# Nanobody substitutions against the bacterial glycine cleavage system H protein

Target, the glycine cleavage system H protein: MSQTRFTEDHEWIKTEGDGPATVGITPYAAEQLGDVVFVELPEVGKSFKKGDEIAVVESVKAASEIYAPVSGKVVEVNGALEDAPGKVNEDAHGAGWFFKLEVADASELDALMDEAAYQKHVD

Starting nanobody, numbered sequentially along the chain: EVQLVESGGGLVQPGGSLRLSCAASGYTSSIHFMGWYRQAPGKGREFVAAIIRSGRTIYADSVKGRFTISRDNSKNTVYLQMNSLRAEDTAVYYCAAALRRFSGPDYWGQGTQVTVSS

A model of the two together, with the target as the first chain:
């Protein structure tokens, strides 16, 4: 069963059944940044607590840290962003994904916004 | 409100150096990002360098290796050390600050002229 949750800071996290969760930034965040030119991805195998700095995104006009939306261990990163960081703008929820987490504490997912709450947050 | 005041611009010969300063005042605790942009005559404003709250620095490709951004948190001041200056670095340099992640700058300084000429 697929479910997507959102932080107030415009990270999304998608769970699909028993597998690792996928994380990225929303189309709203990508639009605010402008053309993304570089993404610094976390080291596979490293664990993070919710709220830790886990990645960095840089555009032609701005940069920001990406914070872990939940505690977990990085199991995969999107290596395509090294050569094609613009995928973040083009397909933020799909090909523009950043990394995958093995979630340490599933209750942290329940505290995040669903899509309806997130849409109200950005309106 | 945040106010940004630049200083340190001037006339310099090619190969020379300048150090720009930008002092922030007002509600500075919310600043996520401070940086430098520049605008040459007849051109759009372009990103030069920034430092974000965590201390990480970012540079435009055209200035990497020549320019260094730094920050003095005790003075709410960022600096741009510009070395090995070239004629194409001639521009008005603007300090900028952003209060929110994933946003462009919310506040701009008045600008300081940098001219690289023999």
């Amino acid at each position: 069963m697929s479910q997507t949750r959102f932080t107030e800071d415009h990270e999304w996290i998608k769970t699909e059944g028993d597998g690792p969760a996928t994380v990225g930034i929303t189309p709203y965040a990508a639009e605010q940044l402008g053309d993304v030119v570089f993404v610094e991805l976390p080291e596979v195998g490293k664990s993070f607590k919710k709220g830790d700095e886990i990645a960095v995104v840089e555009s032609v006009k701005a940069a920001s840290e990406i914070y872990a939306p939940v505690s977990g261990k990085v199991v995969e990163v999107n290596g395509a962003l090294e050569d094609a960081p613009g995928k973040v703008n083009e397909d933020a929820h799909g090909a523009g994904w950043f990394f995958k987490l093995e979630v340490a504490d599933a209750s942290e997912l329940d505290a995040l916004m669903d899509e309806a709450a997130y849409q109200k947050h950005v309106d | 409100e945040v106010q940004l005041v630049e200083s340190g611009g001037g006339l310099v010969q090619p190969g020379g150096s300048l150090r720009l300063s930008c002092a922030a005042s007002g509600y500075t605790s919310s600043i996520h990002f401070m940086g430098w942009y520049r605008q040459a005559p007849g051109k759009g404003r372009e990103f030069v360098a920034a430092i974000i709250r965590s201390g990480r620095t970012i540079y435009a490709d055209s200035v990497k290796g020549r320019f260094t951004i730094s920050r003095d948190n005790s003075k709410n001041t960022v600096y741009l050390q510009m070395n090995s200056l070239r004629a194409e670095d001639t521009a008005v340099y603007y300090c900028a600050a952003a209060l929110r992640r994933f946003s462009g700058p919310d506040y701009w300084g008045q600008g300081t002229q940098v001219t690289v000429s023999s």

All structures and outcomes are computed, with effects on binding inferred from models of the complex and not measured.

## Candidate 1: Phe33His and Tyr59Leu

Phe33His in the binder's CDR1 and Tyr59Leu in CDR2 are expected to hurt. Both replace large aromatic side chains, but neither this candidate nor the starting nanobody is placed reliably on the target, so contacts offer no explanation. The starting design remains the parent sequence, the best so far and the base for further substitutions.

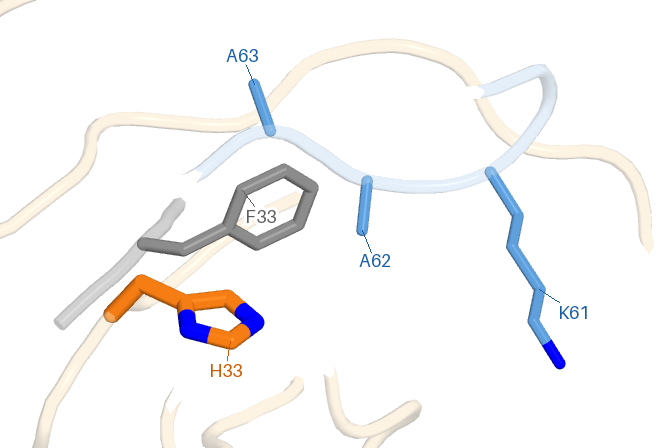
Phe33His near target Lys61, Ala62 and Ala63, with the old side chain in gray, the new one in orange and target residues in blue. These views use one predicted model apiece and draw its polar contacts as dashes; some don't hold up in repeat predictions, and the text doesn't count them.

## Candidate 2: Arg56Ser and Arg101Leu

The predicted effect of Arg56Ser in CDR2 with Arg101Leu in CDR3 is negative, and the parent stays. Losing positive charge may be unfavorable against this acidic target, although the binding mode is too uncertain to tell.

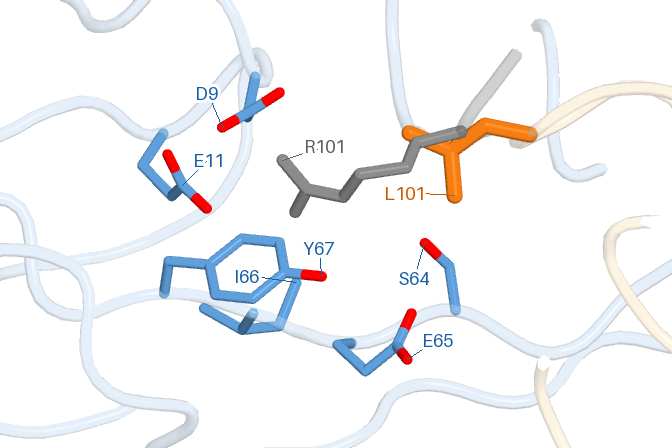
Arg101Leu with target Asp9, Glu11 and Ser64 through Tyr67.

## Candidate 3: His32Tyr and Ile58Tyr

With His32Tyr in CDR1 and Ile58Tyr in CDR2, the modelled interface deteriorates. The added aromatic bulk yields no dependable placement, and both substitutions are dropped.

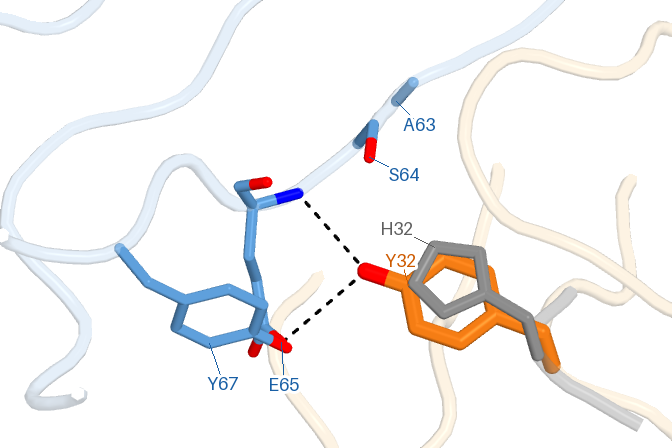
His32Tyr with target Ala63, Ser64, Glu65 and Tyr67.

## Candidate 4: Ile58Asp, Arg100Ile and Ser103His

Combining Ile58Asp in CDR2 with Arg100Ile and Ser103His in CDR3 is expected to hurt. The binder becomes more negative, which could disfavor an acidic partner, but its position remains unresolved. The parent is unchanged.

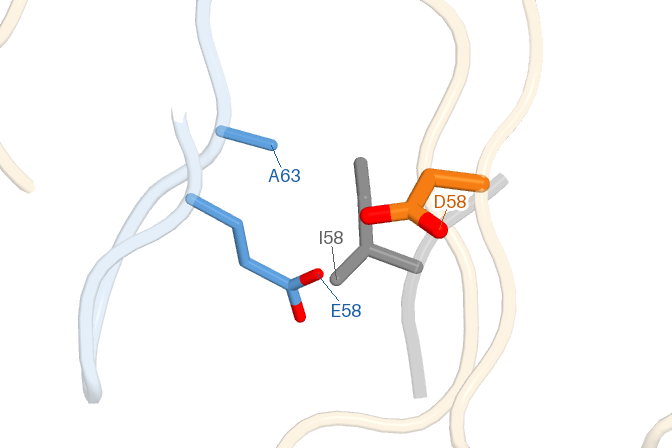
Ile58Asp with target Glu58 and Ala63.

## Candidate 5: Phe33Trp and Ser103Asn

Phe33Trp and Ser103Asn have a negative predicted effect and are discarded. They enlarge an aromatic residue in CDR1 and a polar one in CDR3, with no trustworthy contacts to interpret.

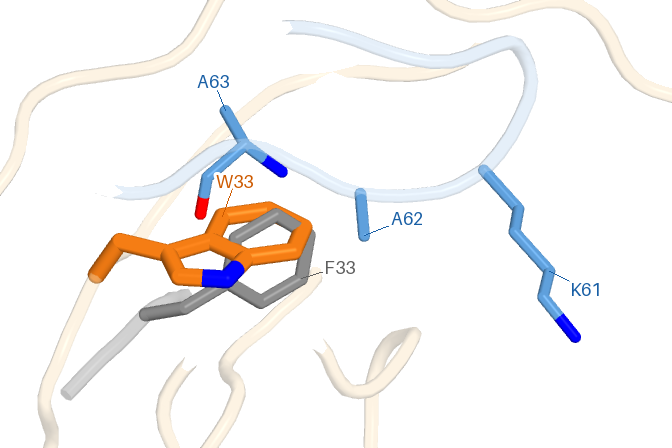
Phe33Trp with target Lys61, Ala62 and Ala63.

## Candidate 6: Ile52Tyr and Ile58Leu

The modelled interface deteriorates when CDR2 receives Ile52Tyr and Ile58Leu. One introduces a ring and the other reshapes an aliphatic side chain, but the docking stays uncertain. Neither is kept.

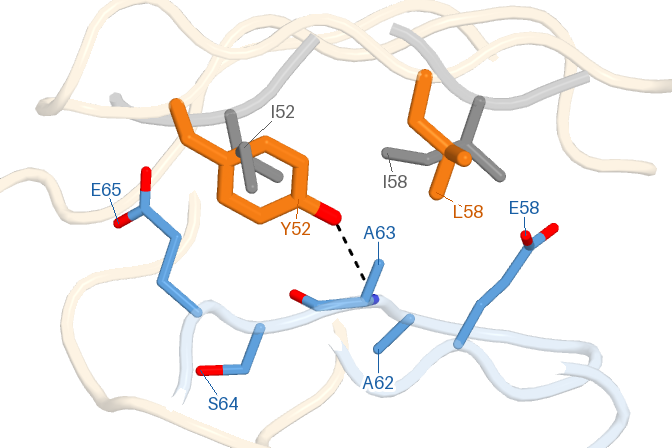
Ile52Tyr and Ile58Leu with target Glu58 and Ala62 through Glu65.

## Candidate 7: Ile58Thr and Ser103Thr

For Ile58Thr with Ser103Thr, the predicted effect is roughly neutral. Threonine adds a hydroxyl at binder position 58 and a methyl group at 103, without producing a well-defined complex. The parent is retained.

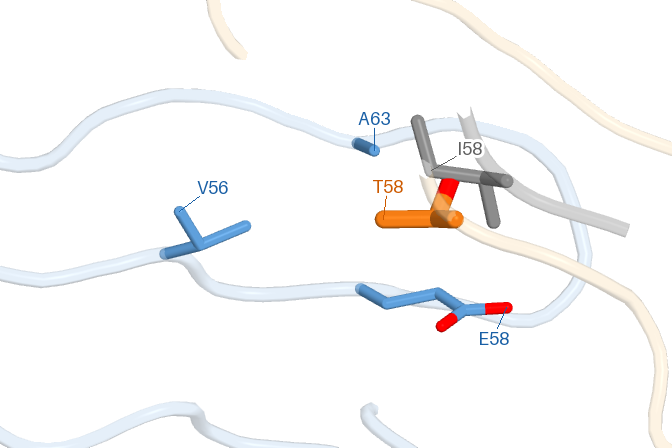
Ile58Thr with target Val56, Glu58 and Ala63.

## Candidate 8: Phe33Arg and Arg56His

Phe33Arg together with Arg56His is expected to hurt. The pair effectively moves a positive charge from CDR2 to CDR1, and the model again gives no reliable orientation. The starting sequence remains the parent.

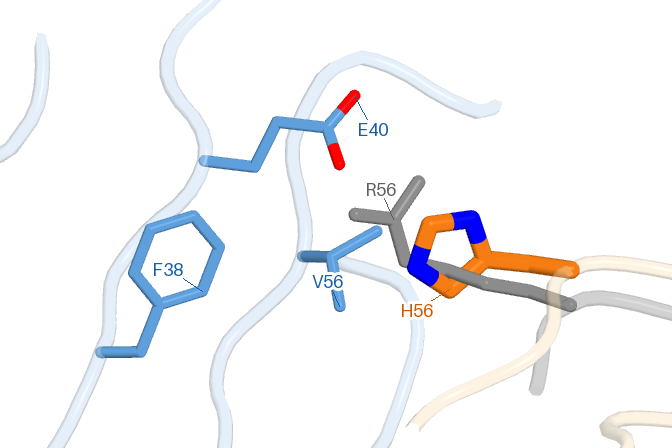
Arg56His with target Phe38, Glu40 and Val56.

## Candidate 9: Arg56His, Tyr59Arg and Phe102Leu

With Arg56His and Tyr59Arg in CDR2 and Phe102Leu in CDR3, the modelled interface improves greatly. The nanobody now takes a defined position. Its Leu102 lies against target His10, Ile25, Ala29, Leu33, Ser64 and Ile66, and forms a backbone hydrogen bond to Ser64. Binder His56 contacts target Val56 and Glu58, hydrogen bonding to the latter, while binder Arg59 has no persistent partner.

Leucine may fit this largely hydrophobic site better than a rigid phenyl ring, although no substitution is tested alone. All three pass into the new parent sequence.

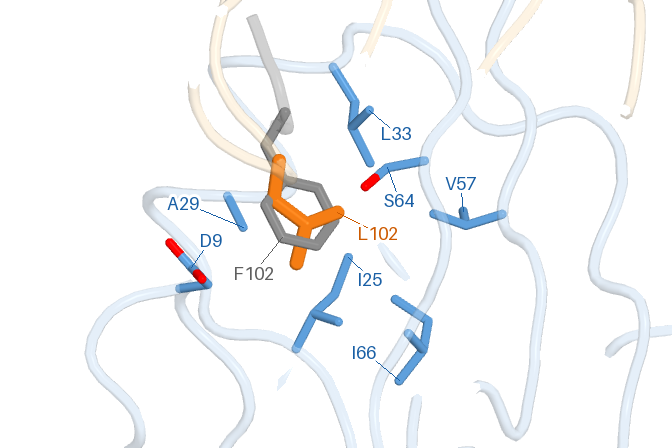
Phe102Leu with target Asp9, Ile25, Ala29, Leu33, Val57, Ser64 and Ile66.

## Candidate 10: Ser54Gly and Gly104Phe

Ser54Gly in CDR2 and Gly104Phe in CDR3 are expected to help. Binder Ser54 touches target Glu65 and hydrogen bonds to it through both side chain and backbone. Glycine keeps only the backbone bond, suggesting that the hydroxyl is dispensable.

Binder Gly104 only grazes target Gln32, whereas Phe104 rests against target Lys61, whose long aliphatic stem can suit an aromatic ring. Binder Leu102 also trades its contact with target Leu33 for one with Glu11. The added packing may explain the gain, and both substitutions are carried forward.

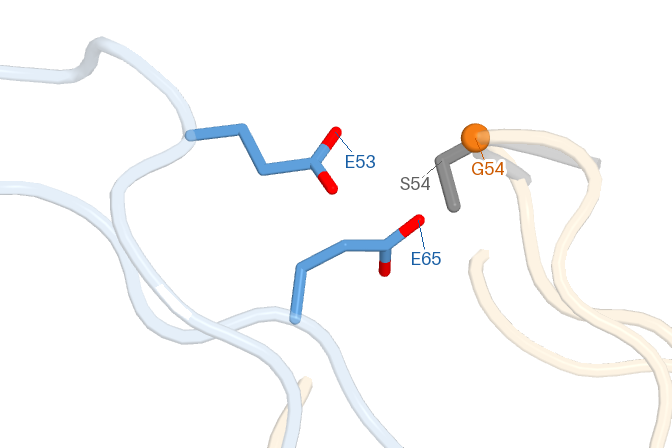
Ser54Gly with target Glu53 and Glu65.

## Candidate 11: Ile52Leu and Ser103Leu

The predicted effect of Ile52Leu with Ser103Leu is positive. At binder position 52, leucine covers the same target strand residues as isoleucine: Ala63, Ser64 and Glu65. The visible change is in CDR3, where Ser103 scarcely reaches target Gln32 but Leu103 settles against both Tyr28 and Gln32.

A longer nonpolar side chain plausibly buries more of this helix face, though a better fit at position 52 could also contribute. The parent sequence takes both leucines.

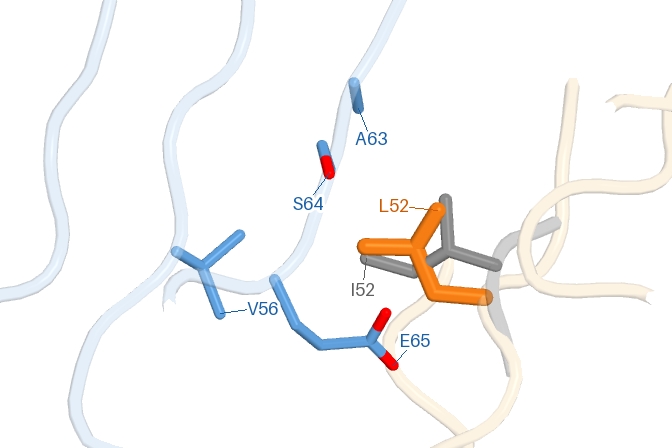
Ile52Leu with target Val56, Ala63, Ser64 and Glu65.

## Candidate 12: Leu52Ile and His56Arg

Restoring the original CDR2 residues through Leu52Ile and His56Arg is expected to hurt. Binder position 52 keeps its partners. At binder position 56, arginine retains the contact with target Val56 and replaces histidine's hydrogen bond to Glu58 with salt bridges to Glu40 and Glu58.

These apparently favorable contacts do not explain the decline. Exposed salt bridges may repay little of the cost of desolvating and ordering an arginine, or isoleucine may fit the strand less well. The parent stands.

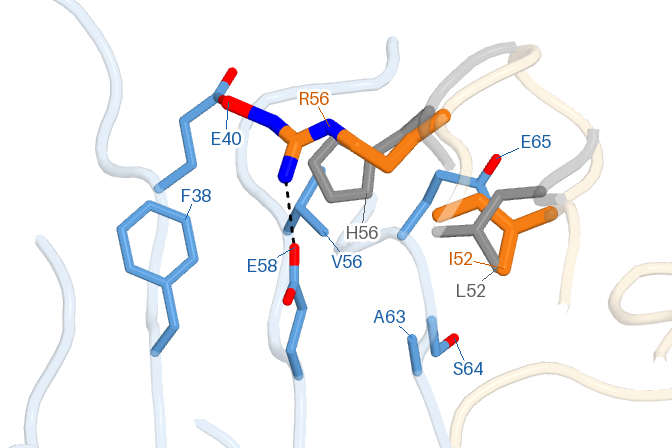
Leu52Ile and His56Arg with target Phe38, Glu40, Val56, Glu58 and Ala63 through Glu65.

## Candidate 13: Met34Val and Ile58Thr

The modelled interface improves with Met34Val in CDR1 and Ile58Thr in CDR2. Binder Ile58 lies against target Glu58 and Ala63. Threonine gives up the Ala63 contact but stays against Glu58 and hydrogen bonds to it, offering the carboxylate a polar partner.

Neither residue at binder position 34 engages the target consistently, so any contribution there is probably indirect. Ile58Thr also appears in the neutral candidate 7, so its value may depend on an established binding mode or on the accompanying substitution. Both changes enter the parent sequence.

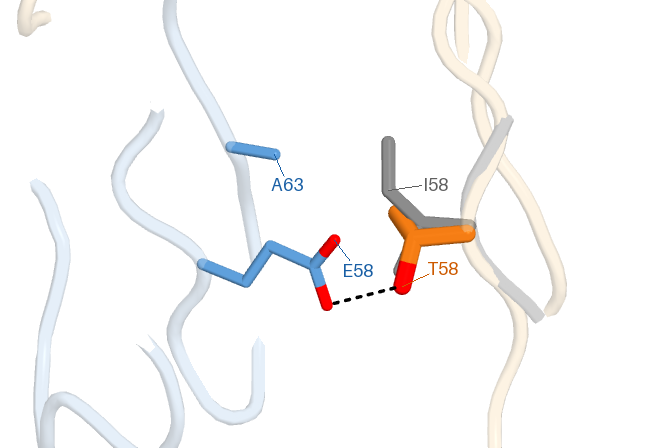
Ile58Thr with target Glu58 and Ala63.

## Candidate 14: Leu52Ala, Arg101Asp and Leu102Phe

Leu52Ala, Arg101Asp and Leu102Phe together have a strongly negative predicted effect. The binder no longer docks reliably. In the parent, its Arg101 forms salt bridges with target Asp9 and Glu11, hydrogen bonds to the Glu65 backbone and contacts Tyr67. Aspartate would bring a like charge to this acidic patch.

Alanine also removes most of the side chain that covers target Ala63 through Glu65, and phenylalanine enlarges the residue lodged among target His10, Glu11, Ile25 and Ser64. Any of these could contribute, and none is kept.

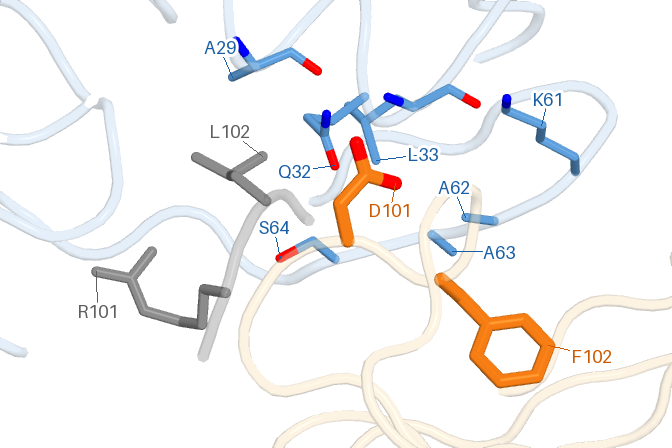
Leu102Phe and Arg101Asp, with the candidate laid onto the parent's pose, beside target Ala29, Gln32, Leu33 and Lys61 through Ser64.

## Candidate 15: His56Arg and Leu102Phe

With His56Arg and Leu102Phe, the modelled interface deteriorates sharply. Binder His56 now contacts only target Val56, and arginine adds a salt bridge to Glu40. Binder Phe102 reaches target Ala29, Leu33, Val57 and Ile66, but loses leucine's Glu11 contact and backbone hydrogen bond to Ser64.

Elsewhere, binder His32 leaves target Tyr67, binder Phe33 leaves target Ala63, and binder Arg100 loses its salt bridge to target Glu8. The larger ring may fill its site at the cost of displacing the surrounding loops, though the arginine's share is not separable. The parent is retained.

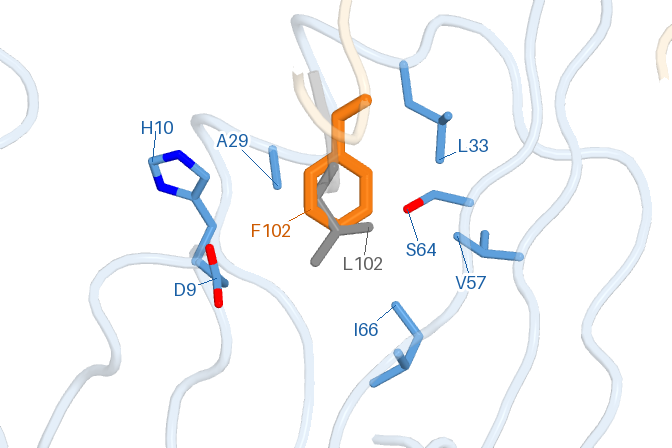
Leu102Phe with target Asp9, His10, Ala29, Leu33, Val57, Ser64 and Ile66.

## Candidate 16: Phe33Gln and Leu103Gly

Phe33Gln with Leu103Gly is expected to hurt substantially. Binder Phe33 covers target Ala62 and Ala63, whereas glutamine offers a hydrogen bond to the Ala63 backbone. Glycine at binder position 103 gives up leucine's packing on target Tyr28 and Gln32, only brushing the latter.

Binder Phe47, Thr58 and Leu102 gain contacts with target Ala62, Ala63 and Ala29, respectively. However, binder Arg100, Leu102 and Phe104 lose their respective links to target Glu8, Glu11 and Lys61. The new interactions apparently cannot replace the lost nonpolar surface, and both substitutions are dropped.

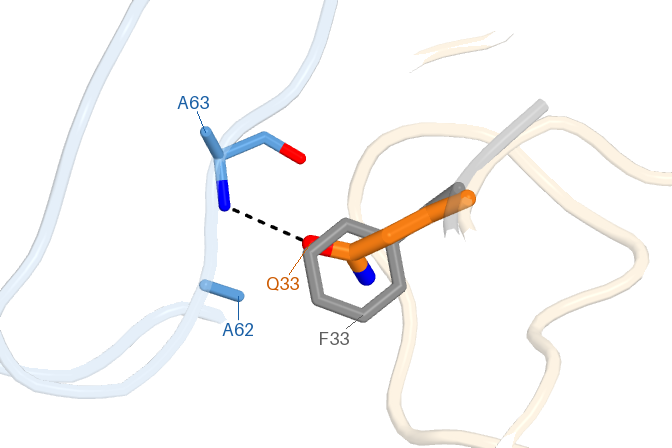
Phe33Gln with target Ala62 and Ala63.

## Candidate 17: Arg53Tyr, His56Lys and Leu102Ala

The predicted effect of Arg53Tyr, His56Lys and Leu102Ala is strongly negative. Binder position 53 keeps its backbone hydrogen bond to target Glu65, and Lys56 trades histidine's Val56 contact for salt bridges to target Glu40 and Glu58. Binder Ala102 has no lasting contact, forfeiting leucine's packing and its bond to target Ser64.

Binder Arg101 shifts toward target Glu8, losing its Glu11 salt bridge and its bond to the Glu65 backbone. Binder Arg100 lets go of Glu8, while binder His32 gains a hydrogen bond to target Tyr67. Alanine is plausibly too small to anchor CDR3, although it is not tested alone. The parent is unchanged.

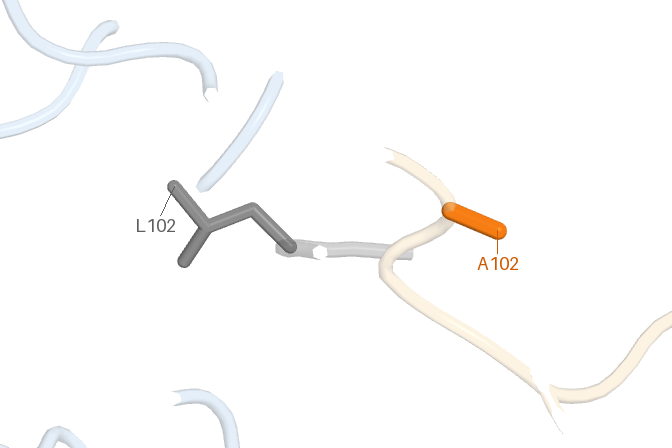
Leu102Ala, with the parent laid onto the candidate's pose and no target residue close enough to draw.

## Final design and target preferences

Candidate 13 is the best overall, with a confidently modelled interface predicted to be far better than the start. It carries Met34Val, Ile52Leu, Ser54Gly, Arg56His, Ile58Thr, Tyr59Arg, Phe102Leu, Ser103Leu and Gly104Phe.

Final sequence: EVQLVESGGGLVQPGGSLRLSCAASGYTSSIHFVGWYRQAPGKGREFVAAILRGGHTTRADSVKGRFTISRDNSKNTVYLQMNSLRAEDTAVYYCAAALRRLLFPDYWGQGTQVTVSS

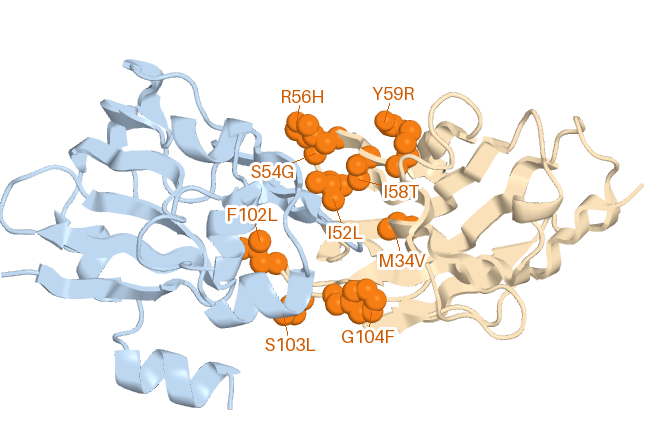
The final complex, with the target in pale blue, the binder in pale orange and side chains that differ from the start as orange spheres.

The predictions favor a CDR3 that combines positive charge with well-fitted nonpolar side chains. Binder Arg100 and Arg101 meet the acidic patch of target Glu8, Asp9 and Glu11. A medium-sized aliphatic residue, Leu102, fits among target His10, Glu11, Ile25 and Ser64. Binder Leu103 covers target Tyr28 and Gln32, and binder Phe104 lies against target Lys61, which framework Tyr37 and Phe47 also engage.

Along target Ala62 through Tyr67, the models favor nonpolar cover from binder Phe33 and Leu52, with His32 against Tyr67 and backbone hydrogen bonds from binder positions 53 and 54 to Glu65. Near target Val56 and Glu58, they favor the compact polar pair of binder His56 and Thr58.

Because substitutions are only tested in combination, the cautions are inferences. The predictions argue against phenylalanine or alanine at binder position 102, removing the charge at 100 or 101, stripping nonpolar bulk from 33, 52 or 103, and placing arginine or lysine at 56 merely to add salt bridges.